Substitutions in an antibody Fv against elongation factor 1-beta

The target was elongation factor 1-beta, possibly a single domain of it: MGEVAVQYKIMPDPDIEVNVDDLMNLLQNLDESLGKVHNVEKKPLAFGLMFIELHAVIEDAEGLIDKFEAEMSSIEGVGEIEVLGMGRLL

The starting design was an antibody Fv: VH: QVQLVQSGAEVKKPGASVKVSCKASGYTFTVYEMNWMRQAPGQGLEWMGWIIIVFGKATYADKFQGRVTFTLDTSISTAYMELSRLRSDDTAVYYCARASPLPGYTVFTFDIWGQGTLVTVSS VL: DVVMTQSPLSLPVTLGQPASISCRSSQSLLYSNGKNYLHWYLQKPGQSPQLLIYLVSNRFSGVPDRFSGSGSGTDFTLKISRVEAEDVGVYYCMQNLQVPDTFGQGTKLEIK

Backbone model:
Amino acid sequence: MGEVAVQYKIMPDPDIEVNVDDLMNLLQNLDESLGKVHNVEKKPLAFGLMFIELHAVIEDAEGLIDKFEAEMSSIEGVGEIEVLGMGRLL
Amino acid sequence: QVQLVQSGAEVKKPGASVKVSCKASGYTFTVYEMNWMRQAPGQGLEWMGWIIIVFGKATYADKFQGRVTFTLDTSISTAYMELSRLRSDDTAVYYCARASPLPGYTVFTFDIWGQGTLVTVSS
Amino acid sequence: DVVMTQSPLSLPVTLGQPASISCRSSQSLLYSNGKNYLHWYLQKPGQSPQLLIYLVSNRFSGVPDRFSGSGSGTDFTLKISRVEAEDVGVYYCMQNLQVPDTFGQGTKLEIK
Repeated sequence: MGEVAVQYKIMPDPDIEVNVDDLMNLLQNLDESLGKVHNVEKKPLAFGLMFIELHAVIEDAEGLIDKFEAEMSSIEGVGEIEVLGMGRLL
Repeated sequence: QVQLVQSGAEVKKPGASVKVSCKASGYTFTVYEMNWMRQAPGQGLEWMGWIIIVFGKATYADKFQGRVTFTLDTSISTAYMELSRLRSDDTAVYYCARASPLPGYTVFTFDIWGQGTLVTVSS
Repeated sequence: DVVMTQSPLSLPVTLGQPASISCRSSQSLLYSNGKNYLHWYLQKPGQSPQLLIYLVSNRFSGVPDRFSGSGSGTDFTLKISRVEAEDVGVYYCMQNLQVPDTFGQGTKLEIK
């Protein structure tokens, strides 16, 4: 009933010098009222660049996924957010 | 163009297994869930379960639990449904369908369907 | 399981006339977000099902505006304002609020 699992790819903002580990900590500690962050991992992209993979569980309600994504992008240093995949949980 | 292409029709004996493939093209295979339905001759649609492709997590309708397995080969954008211990009332057309969220919602509706695979189980 | 009951199961219609199909669920399909998780599919002869209407009343991309949906809770209706030859097929309602997803028995629309 009512939950969706989402896997995100999160790019650091290329215009801001930011510590990826600091971004991961901020993402892990997001307000759980919009969605629960289950897992945050940094991954190599190319040439020393890193990106973040984030596993979230979000209630299936109108606008909650959009609000959760907006909260993530409001963090200074978070750039592009891409959905890698999603699906319903029981 | 977005499409799902299924493997060809199969004829099986009772007690055998069947594995139906569903190849996706025109979109990123892992973004959406894959659902499986079947339709017995002259009858309605029956949902069998789904798999969340990015996580490889399958959920089966209770009726099929223990007989059905959903698997994936992401390197070729293909989902599989295997049904074991076949009996004559498993004769049906089997469909895969992509379920995608609609704009502004997390509603997962079956927006793209495969062409169907007829599985006939007869002695 | 949520049982979906359609009526009629057979619907002969004269070209250009309206058609109406009823779907009733054994449990409310209304979720706490204010939406009813009820959808309509059409299976044309020899084809796979195709999505027509989602969340009761929203037409899927490419679906003509002669199709409309209404209802709430346990009672839902699909209407076709003017039936055309291409509308022939079997119409299914489906709920996906509760696992397992369940379909109605289907309503076969035919031109008489």

Residues are numbered sequentially along each chain, without an antibody numbering scheme. All structures and outcomes were computed, and none was confirmed by experiment.

The starting design lay over the target's last strand and the tail beyond it. Heavy-chain E33, N35 and W50 and light-chain D101 surrounded target R88. Heavy-chain V31 paired its backbone with target M86, while heavy-chain I52, V54, F55 and F108 covered the strands. Heavy-chain T106 and light-chain K35 reached an acidic target loop, at D60 and E62 respectively.

1. Heavy-chain P101R seemed to help predicted binding and became the current lead. The proline, in CDR-H3, had rested against target M86. Arginine kept that contact, reached target helix residue I65 and formed a salt bridge with target D66. A long, positive side chain plausibly suited this hydrophobic patch edged with acids.

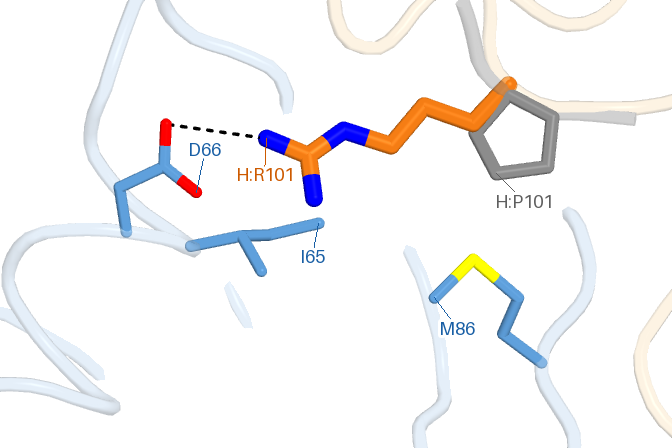
Heavy-chain P101R, with the old side chain gray, the new one orange, and target I65, D66 and M86 blue. Each close-up shows one of several predicted models, with close polar atoms joined by dashes; some don't hold up in repeat predictions, and the text doesn't count them.

2. With heavy-chain I52S and F55L and light-chain Y31N, computed binding came out far weaker than for the current lead. The original residues had covered, respectively, target G87, the A5/Q7/H55 patch and M1. The variant could not be placed reliably. Smaller side chains may have given up too much packing, but their separate effects were unknown.

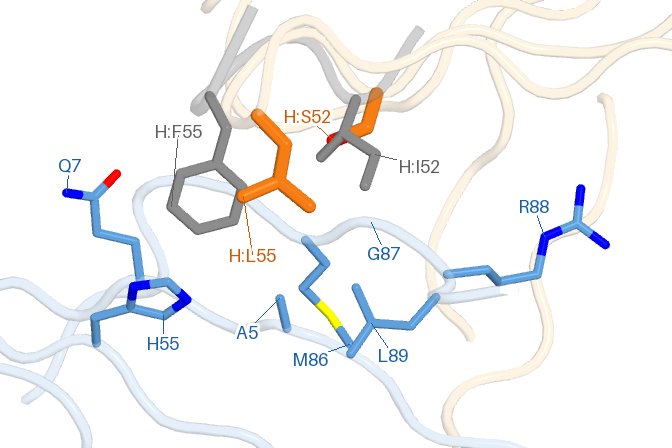
Heavy-chain F55L and I52S, with target A5, Q7, H55 and G87.

3. Carrying heavy-chain W50Y, the binder was predicted to attach more firmly, and the substitution was kept. In the preceding lead, this CDR-H2 tryptophan lay against target R88 and L90 but lacked the hydrogen bond it had made at the start. Tyrosine preserved the packing and bonded to the R88 backbone, a likely source of the gain.

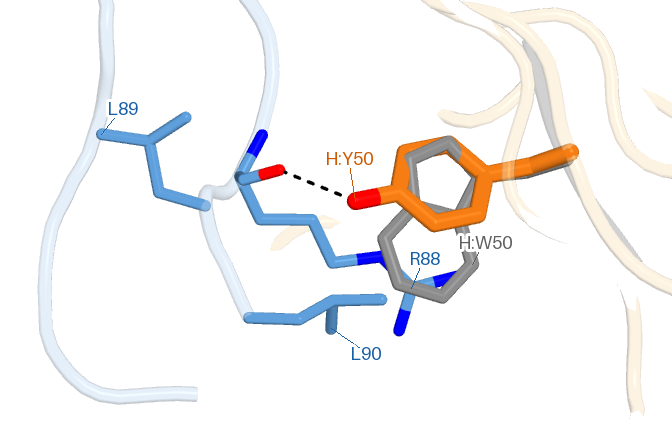
Heavy-chain W50Y, with target R88, L89 and L90.

4. The heavy-chain T106K variant was expected to bind less tightly than the current lead. Threonine in CDR-H3 had hydrogen-bonded to target D60 and touched target I65, whereas lysine merely leaned on D60. No salt bridge formed, suggesting that a positive charge near an acid also needed suitable geometry.

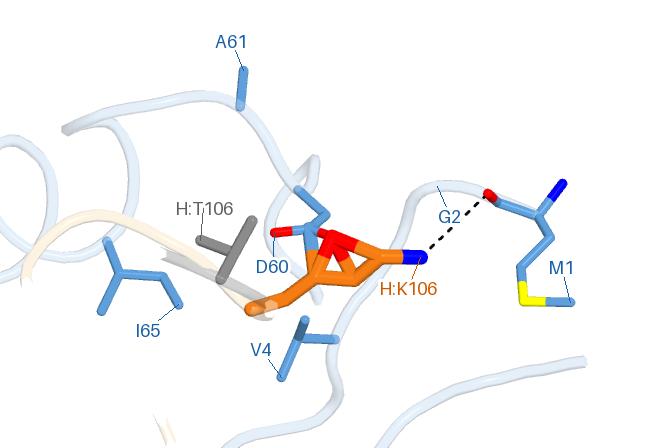
Heavy-chain T106K, with target D60, A61 and I65.

5. Heavy-chain V31K, I53P and R101K together left the binder holding less tightly in the prediction. Position 31 retained its backbone bond to target M86, position 53 still had no consistent contact, and K101 covered target I65 and M86 as arginine had. These contacts did not explain the decline.

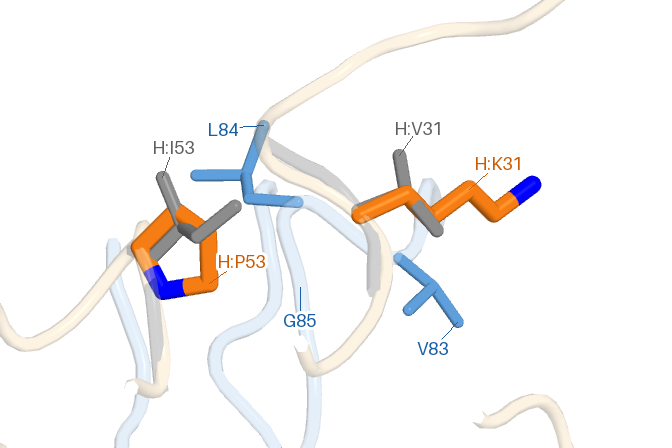
Heavy-chain V31K and I53P, with target V83, L84 and G85.

6. The prediction for heavy-chain V31S, F55N and R101E was that they greatly weakened binding. No dependable model of the complex emerged. Asparagine removed the ring that had covered target A5, Q7 and H55, and glutamate reversed a charge near the target's acidic loop. Either could have mattered, but neither was tested alone.

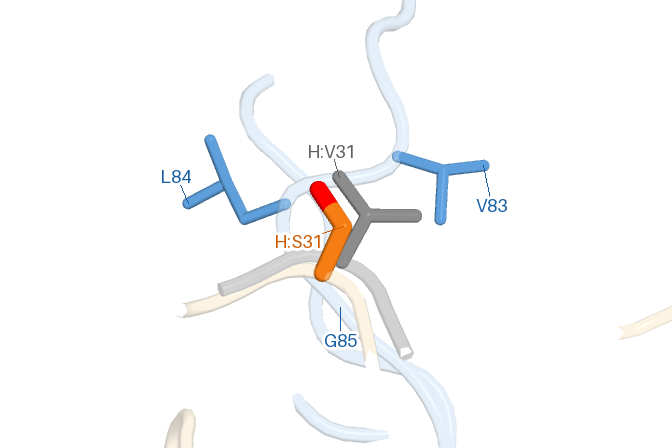
Heavy-chain V31S, with target V83, L84 and G85.

7. Heavy-chain I52E and V107K with light-chain S32R seemed to hurt predicted binding severely. The isoleucine had sat on target G87, while the valine and serine had only grazed target D60 and E59. The variant's position on the target was uncertain. Burying a charge against G87 could have been costly, though the other substitutions may have contributed.

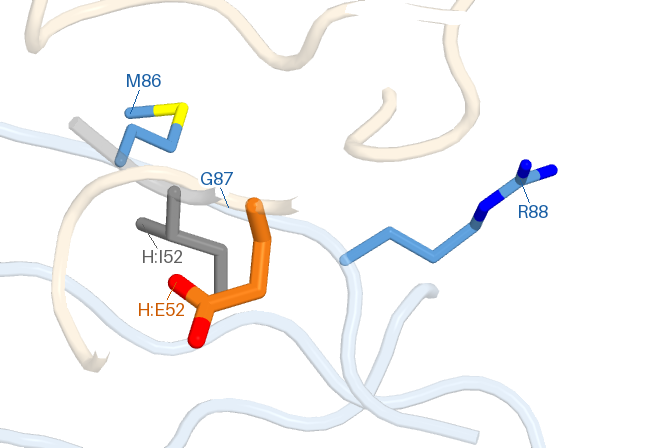
Heavy-chain I52E, with target M86, G87 and R88.

8. With heavy-chain N35M, modelled binding came out weaker than for the current lead. The CDR-H1 asparagine had hydrogen-bonded to target R88, which the nonpolar methionine only brushed. Light-chain N33 and Y37 also lost hydrogen bonds to target D60. New contacts, including one from light-chain Y31 to the D60 backbone, apparently did not compensate.

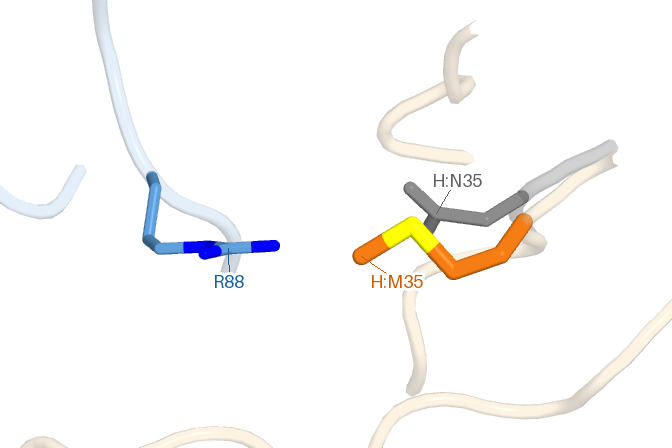
Heavy-chain N35M, with target R88.

9. Carrying heavy-chain I52H, the binder was predicted to attach much less firmly. Isoleucine had simply rested on target G87. Histidine also touched target M86 and L90 and hydrogen-bonded to the G87 backbone, but heavy-chain Y50 lost its bond to target R88 and light-chain V99 left target L90. The ring may have made its contacts at the expense of more useful ones nearby.

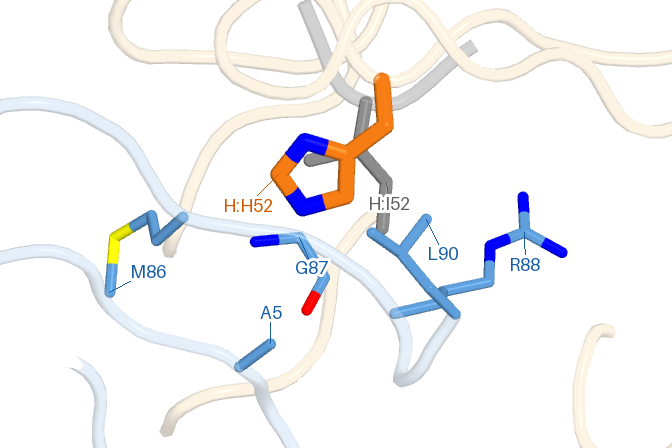
Heavy-chain I52H, with target M86, G87, R88 and L90.

10. The heavy-chain F108E variant was expected to bind less tightly than the current lead. The CDR-H3 phenylalanine had spread across target V4, M86 and G87, whereas glutamate only skimmed G87 and R88. Exchanging hydrophobic coverage for a charge appeared unfavorable, even with a target arginine close by.

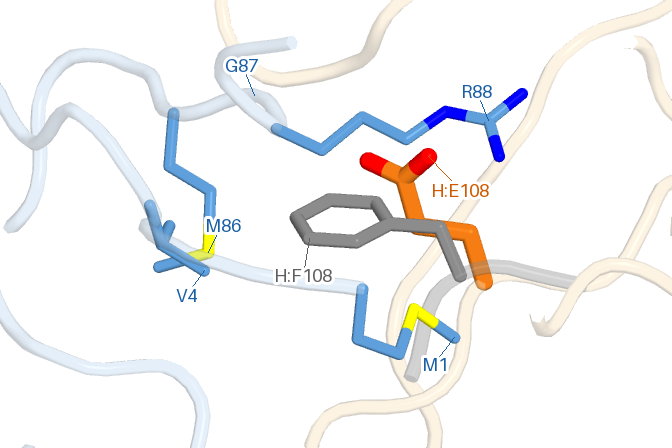
Heavy-chain F108E, with target V4, M86, G87 and R88.

11. Heavy-chain Y105A, V107G and F110L, all in CDR-H3, left the binder holding far more tightly in the prediction, and all entered the current lead. Neither A105 nor L110 consistently touched the target, but G107 formed a backbone hydrogen bond to target D60, which valine had scarcely reached. Heavy-chain R101 gained a salt bridge to D60, and heavy-chain T106 settled against target A61 and E62. Meanwhile, target R88 lost its salt bridge to heavy-chain E33 and its hydrogen bond to heavy-chain N35. Smaller residues may have let CDR-H3 fit the acidic loop better, though the credit belonged to the set.

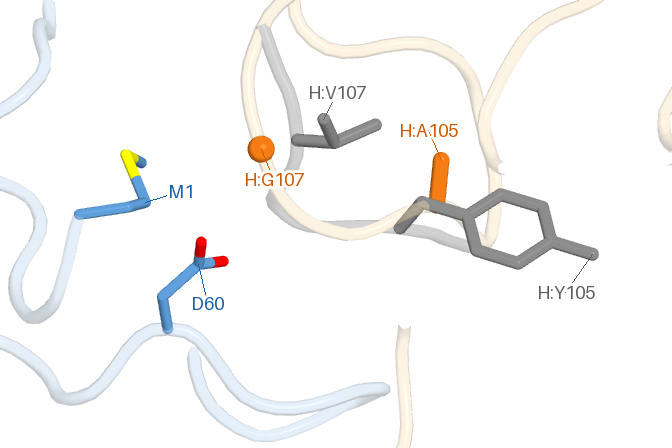
Heavy-chain V107G and Y105A, with target M1 and D60.

12. The prediction for heavy-chain Y50W and R101Y with light-chain K35N was much weaker binding. Tryptophan dropped the hydrogen bond to the target R88 backbone. Y101 packed broadly and hydrogen-bonded to target D60, but the salt bridges from heavy-chain R101 to D60 and light-chain K35 to target E62 disappeared. Poorer charge pairing plausibly contributed.

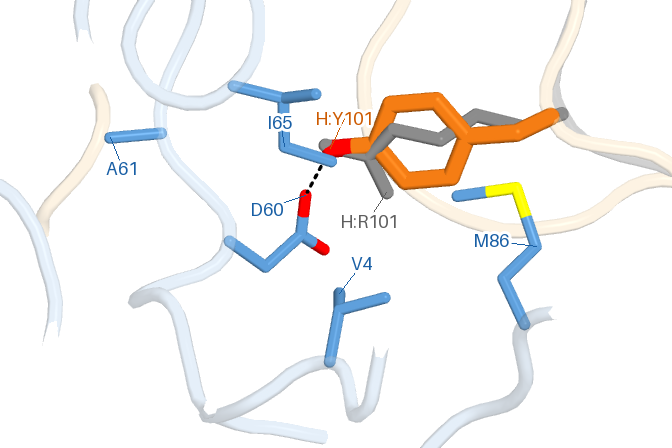
Heavy-chain R101Y, with target V4, D60, I65 and M86.

13. Heavy-chain Y50W alone seemed to hurt predicted binding. Tryptophan kept the packing against target R88 and added target L90, but again missed the R88 backbone bond. This agreed with step 3 and suggested that the hydroxyl was worth more than a larger ring. The milder decline also implied that this reversal explained only part of step 12.

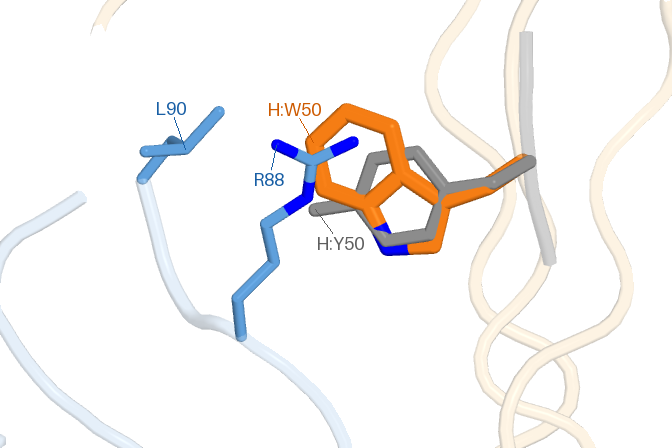
Heavy-chain Y50W, with target R88 and L90.

14. With heavy-chain F108Y, computed binding came out far weaker than for the current lead. Tyrosine hydrogen-bonded to target R88 but surrendered the phenylalanine's contacts with target M1, V4, M86 and G87. Heavy-chain G107 also lost its bond to target D60. Accommodating the hydroxyl probably drew the ring out of its hydrophobic seat.

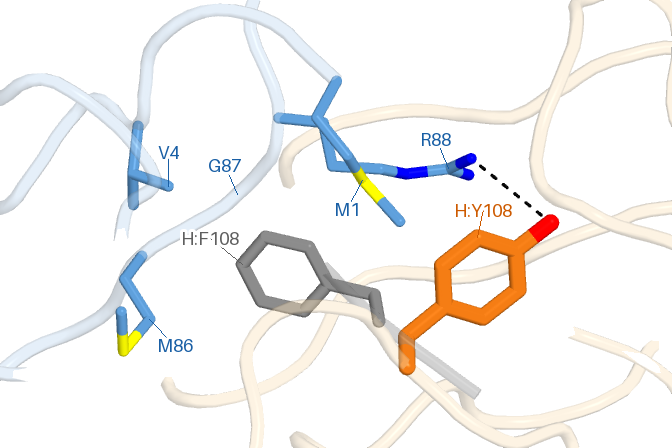
Heavy-chain F108Y, with target M1, V4, M86, G87 and R88.

15. The heavy-chain V31R variant was expected to bind about as well as the current lead, and it was not carried forward. Both residues made the same backbone-to-backbone hydrogen bond with target M86. Such a bond does not involve the side chain, which likely explained the tolerance at this CDR-H1 position.

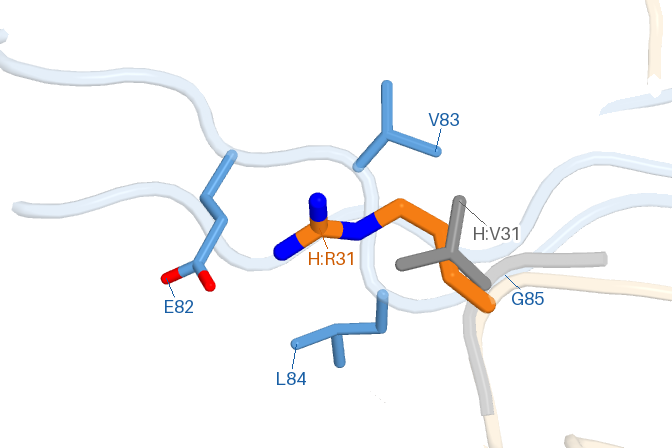
Heavy-chain V31R, with target E82, V83, L84 and G85.

16. Heavy-chain G107S left the binder holding much less tightly in the prediction. The backbone hydrogen bond to target D60 gave way to a glancing contact, and heavy-chain F108 and light-chain Y31 came away from target M1. Valine had also lacked this bond, so the loop may have needed glycine's small size or backbone freedom.

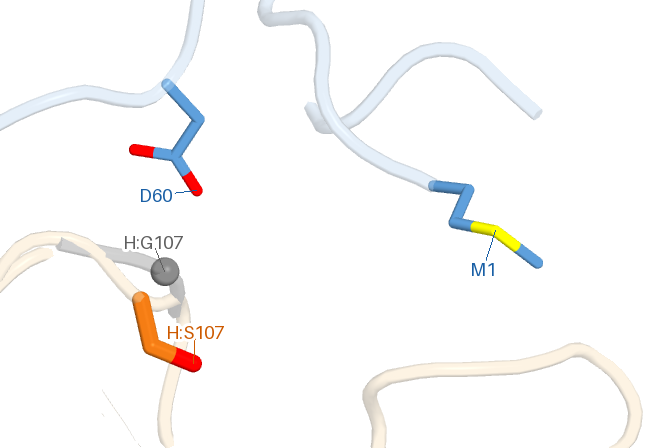
Heavy-chain G107S, with target M1 and D60.

17. Heavy-chain Y50F and R101G with light-chain Y37P were predicted to weaken binding greatly. Phenylalanine had no hydroxyl for the target R88 backbone. Glycine gave up the salt bridge to target D60 and the packing against I65, while proline lost the tyrosine's contacts with target M1 and D60. Each substitution removed an interaction, so no single cause could be assigned.

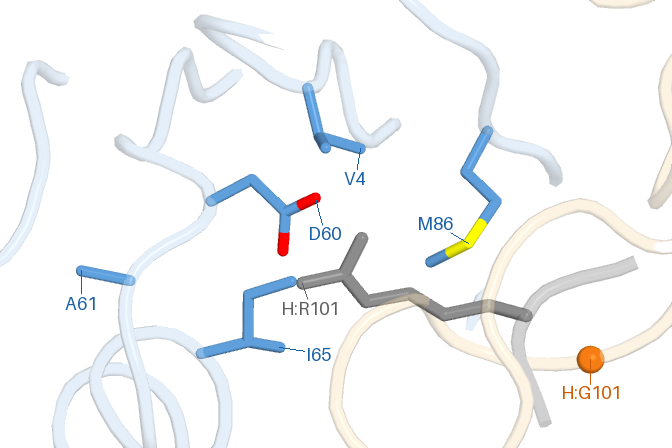
Heavy-chain R101G, with target D60, I65 and M86.

18. Heavy-chain V31A and P103V with light-chain N96S seemed to hurt predicted binding. Alanine preserved the backbone bond to target M86, and position 103 had no lasting target contact before or after. In CDR-L3, serine lost the asparagine's backbone hydrogen bond to target R88. That loss or a changed CDR-H3 shape could have been responsible.

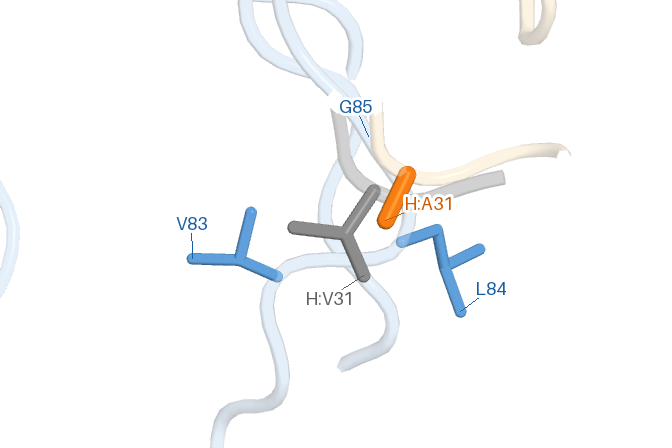
Heavy-chain V31A, with target V83, L84 and G85.

The best design was the lead from step 11, with heavy-chain W50Y, P101R, Y105A, V107G and F110L. Its interface was modelled with confidence, and it was predicted to bind far more tightly than the starting design.

Its sequence was: VH: QVQLVQSGAEVKKPGASVKVSCKASGYTFTVYEMNWMRQAPGQGLEWMGYIIIVFGKATYADKFQGRVTFTLDTSISTAYMELSRLRSDDTAVYYCARASRLPGATGFTLDIWGQGTLVTVSS VL: DVVMTQSPLSLPVTLGQPASISCRSSQSLLYSNGKNYLHWYLQKPGQSPQLLIYLVSNRFSGVPDRFSGSGSGTDFTLKISRVEAEDVGVYYCMQNLQVPDTFGQGTKLEIK

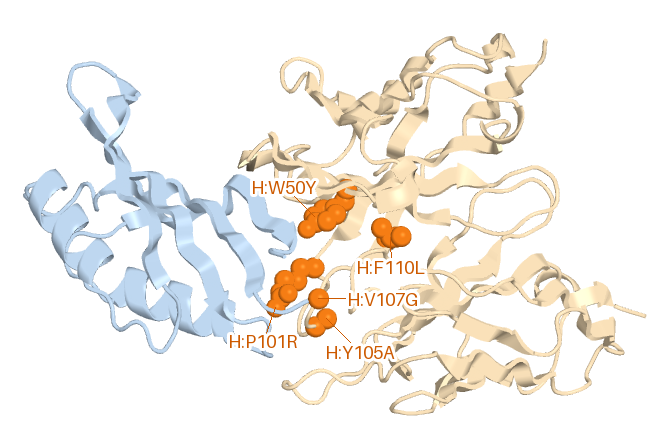
The whole final complex, with the target pale blue, the binder pale orange and side chains that differ from the start as orange spheres.

On the target's strands, the predictions favored closely fitting hydrophobic side chains: phenylalanine at heavy-chain 108 over target V4, M86 and G87, and isoleucine at heavy-chain 52 against G87. Heavy-chain F55 covered the neighboring patch, though it was never changed alone. Around target R88, they favored tyrosine at heavy-chain 50 to reach the backbone, and asparagine over methionine at heavy-chain 35, with light-chain D101 supplying a salt bridge.

At the target's acidic D60–E62 loop, they favored arginine at heavy-chain 101, threonine over lysine at 106 and glycine at 107, in a CDR-H3 that also carried the smaller A105 and L110. Light-chain K35 and Y37 added charge pairing and hydrogen bonding there. Heavy-chain 31 bound through its backbone and accepted either valine or arginine.

The changes to avoid, by these predictions, were polar or charged groups at heavy-chain 52 and 108, a side chain at heavy-chain 107, and new contacts gained by disturbing the hydrogen bonds to target D60 and the R88 backbone.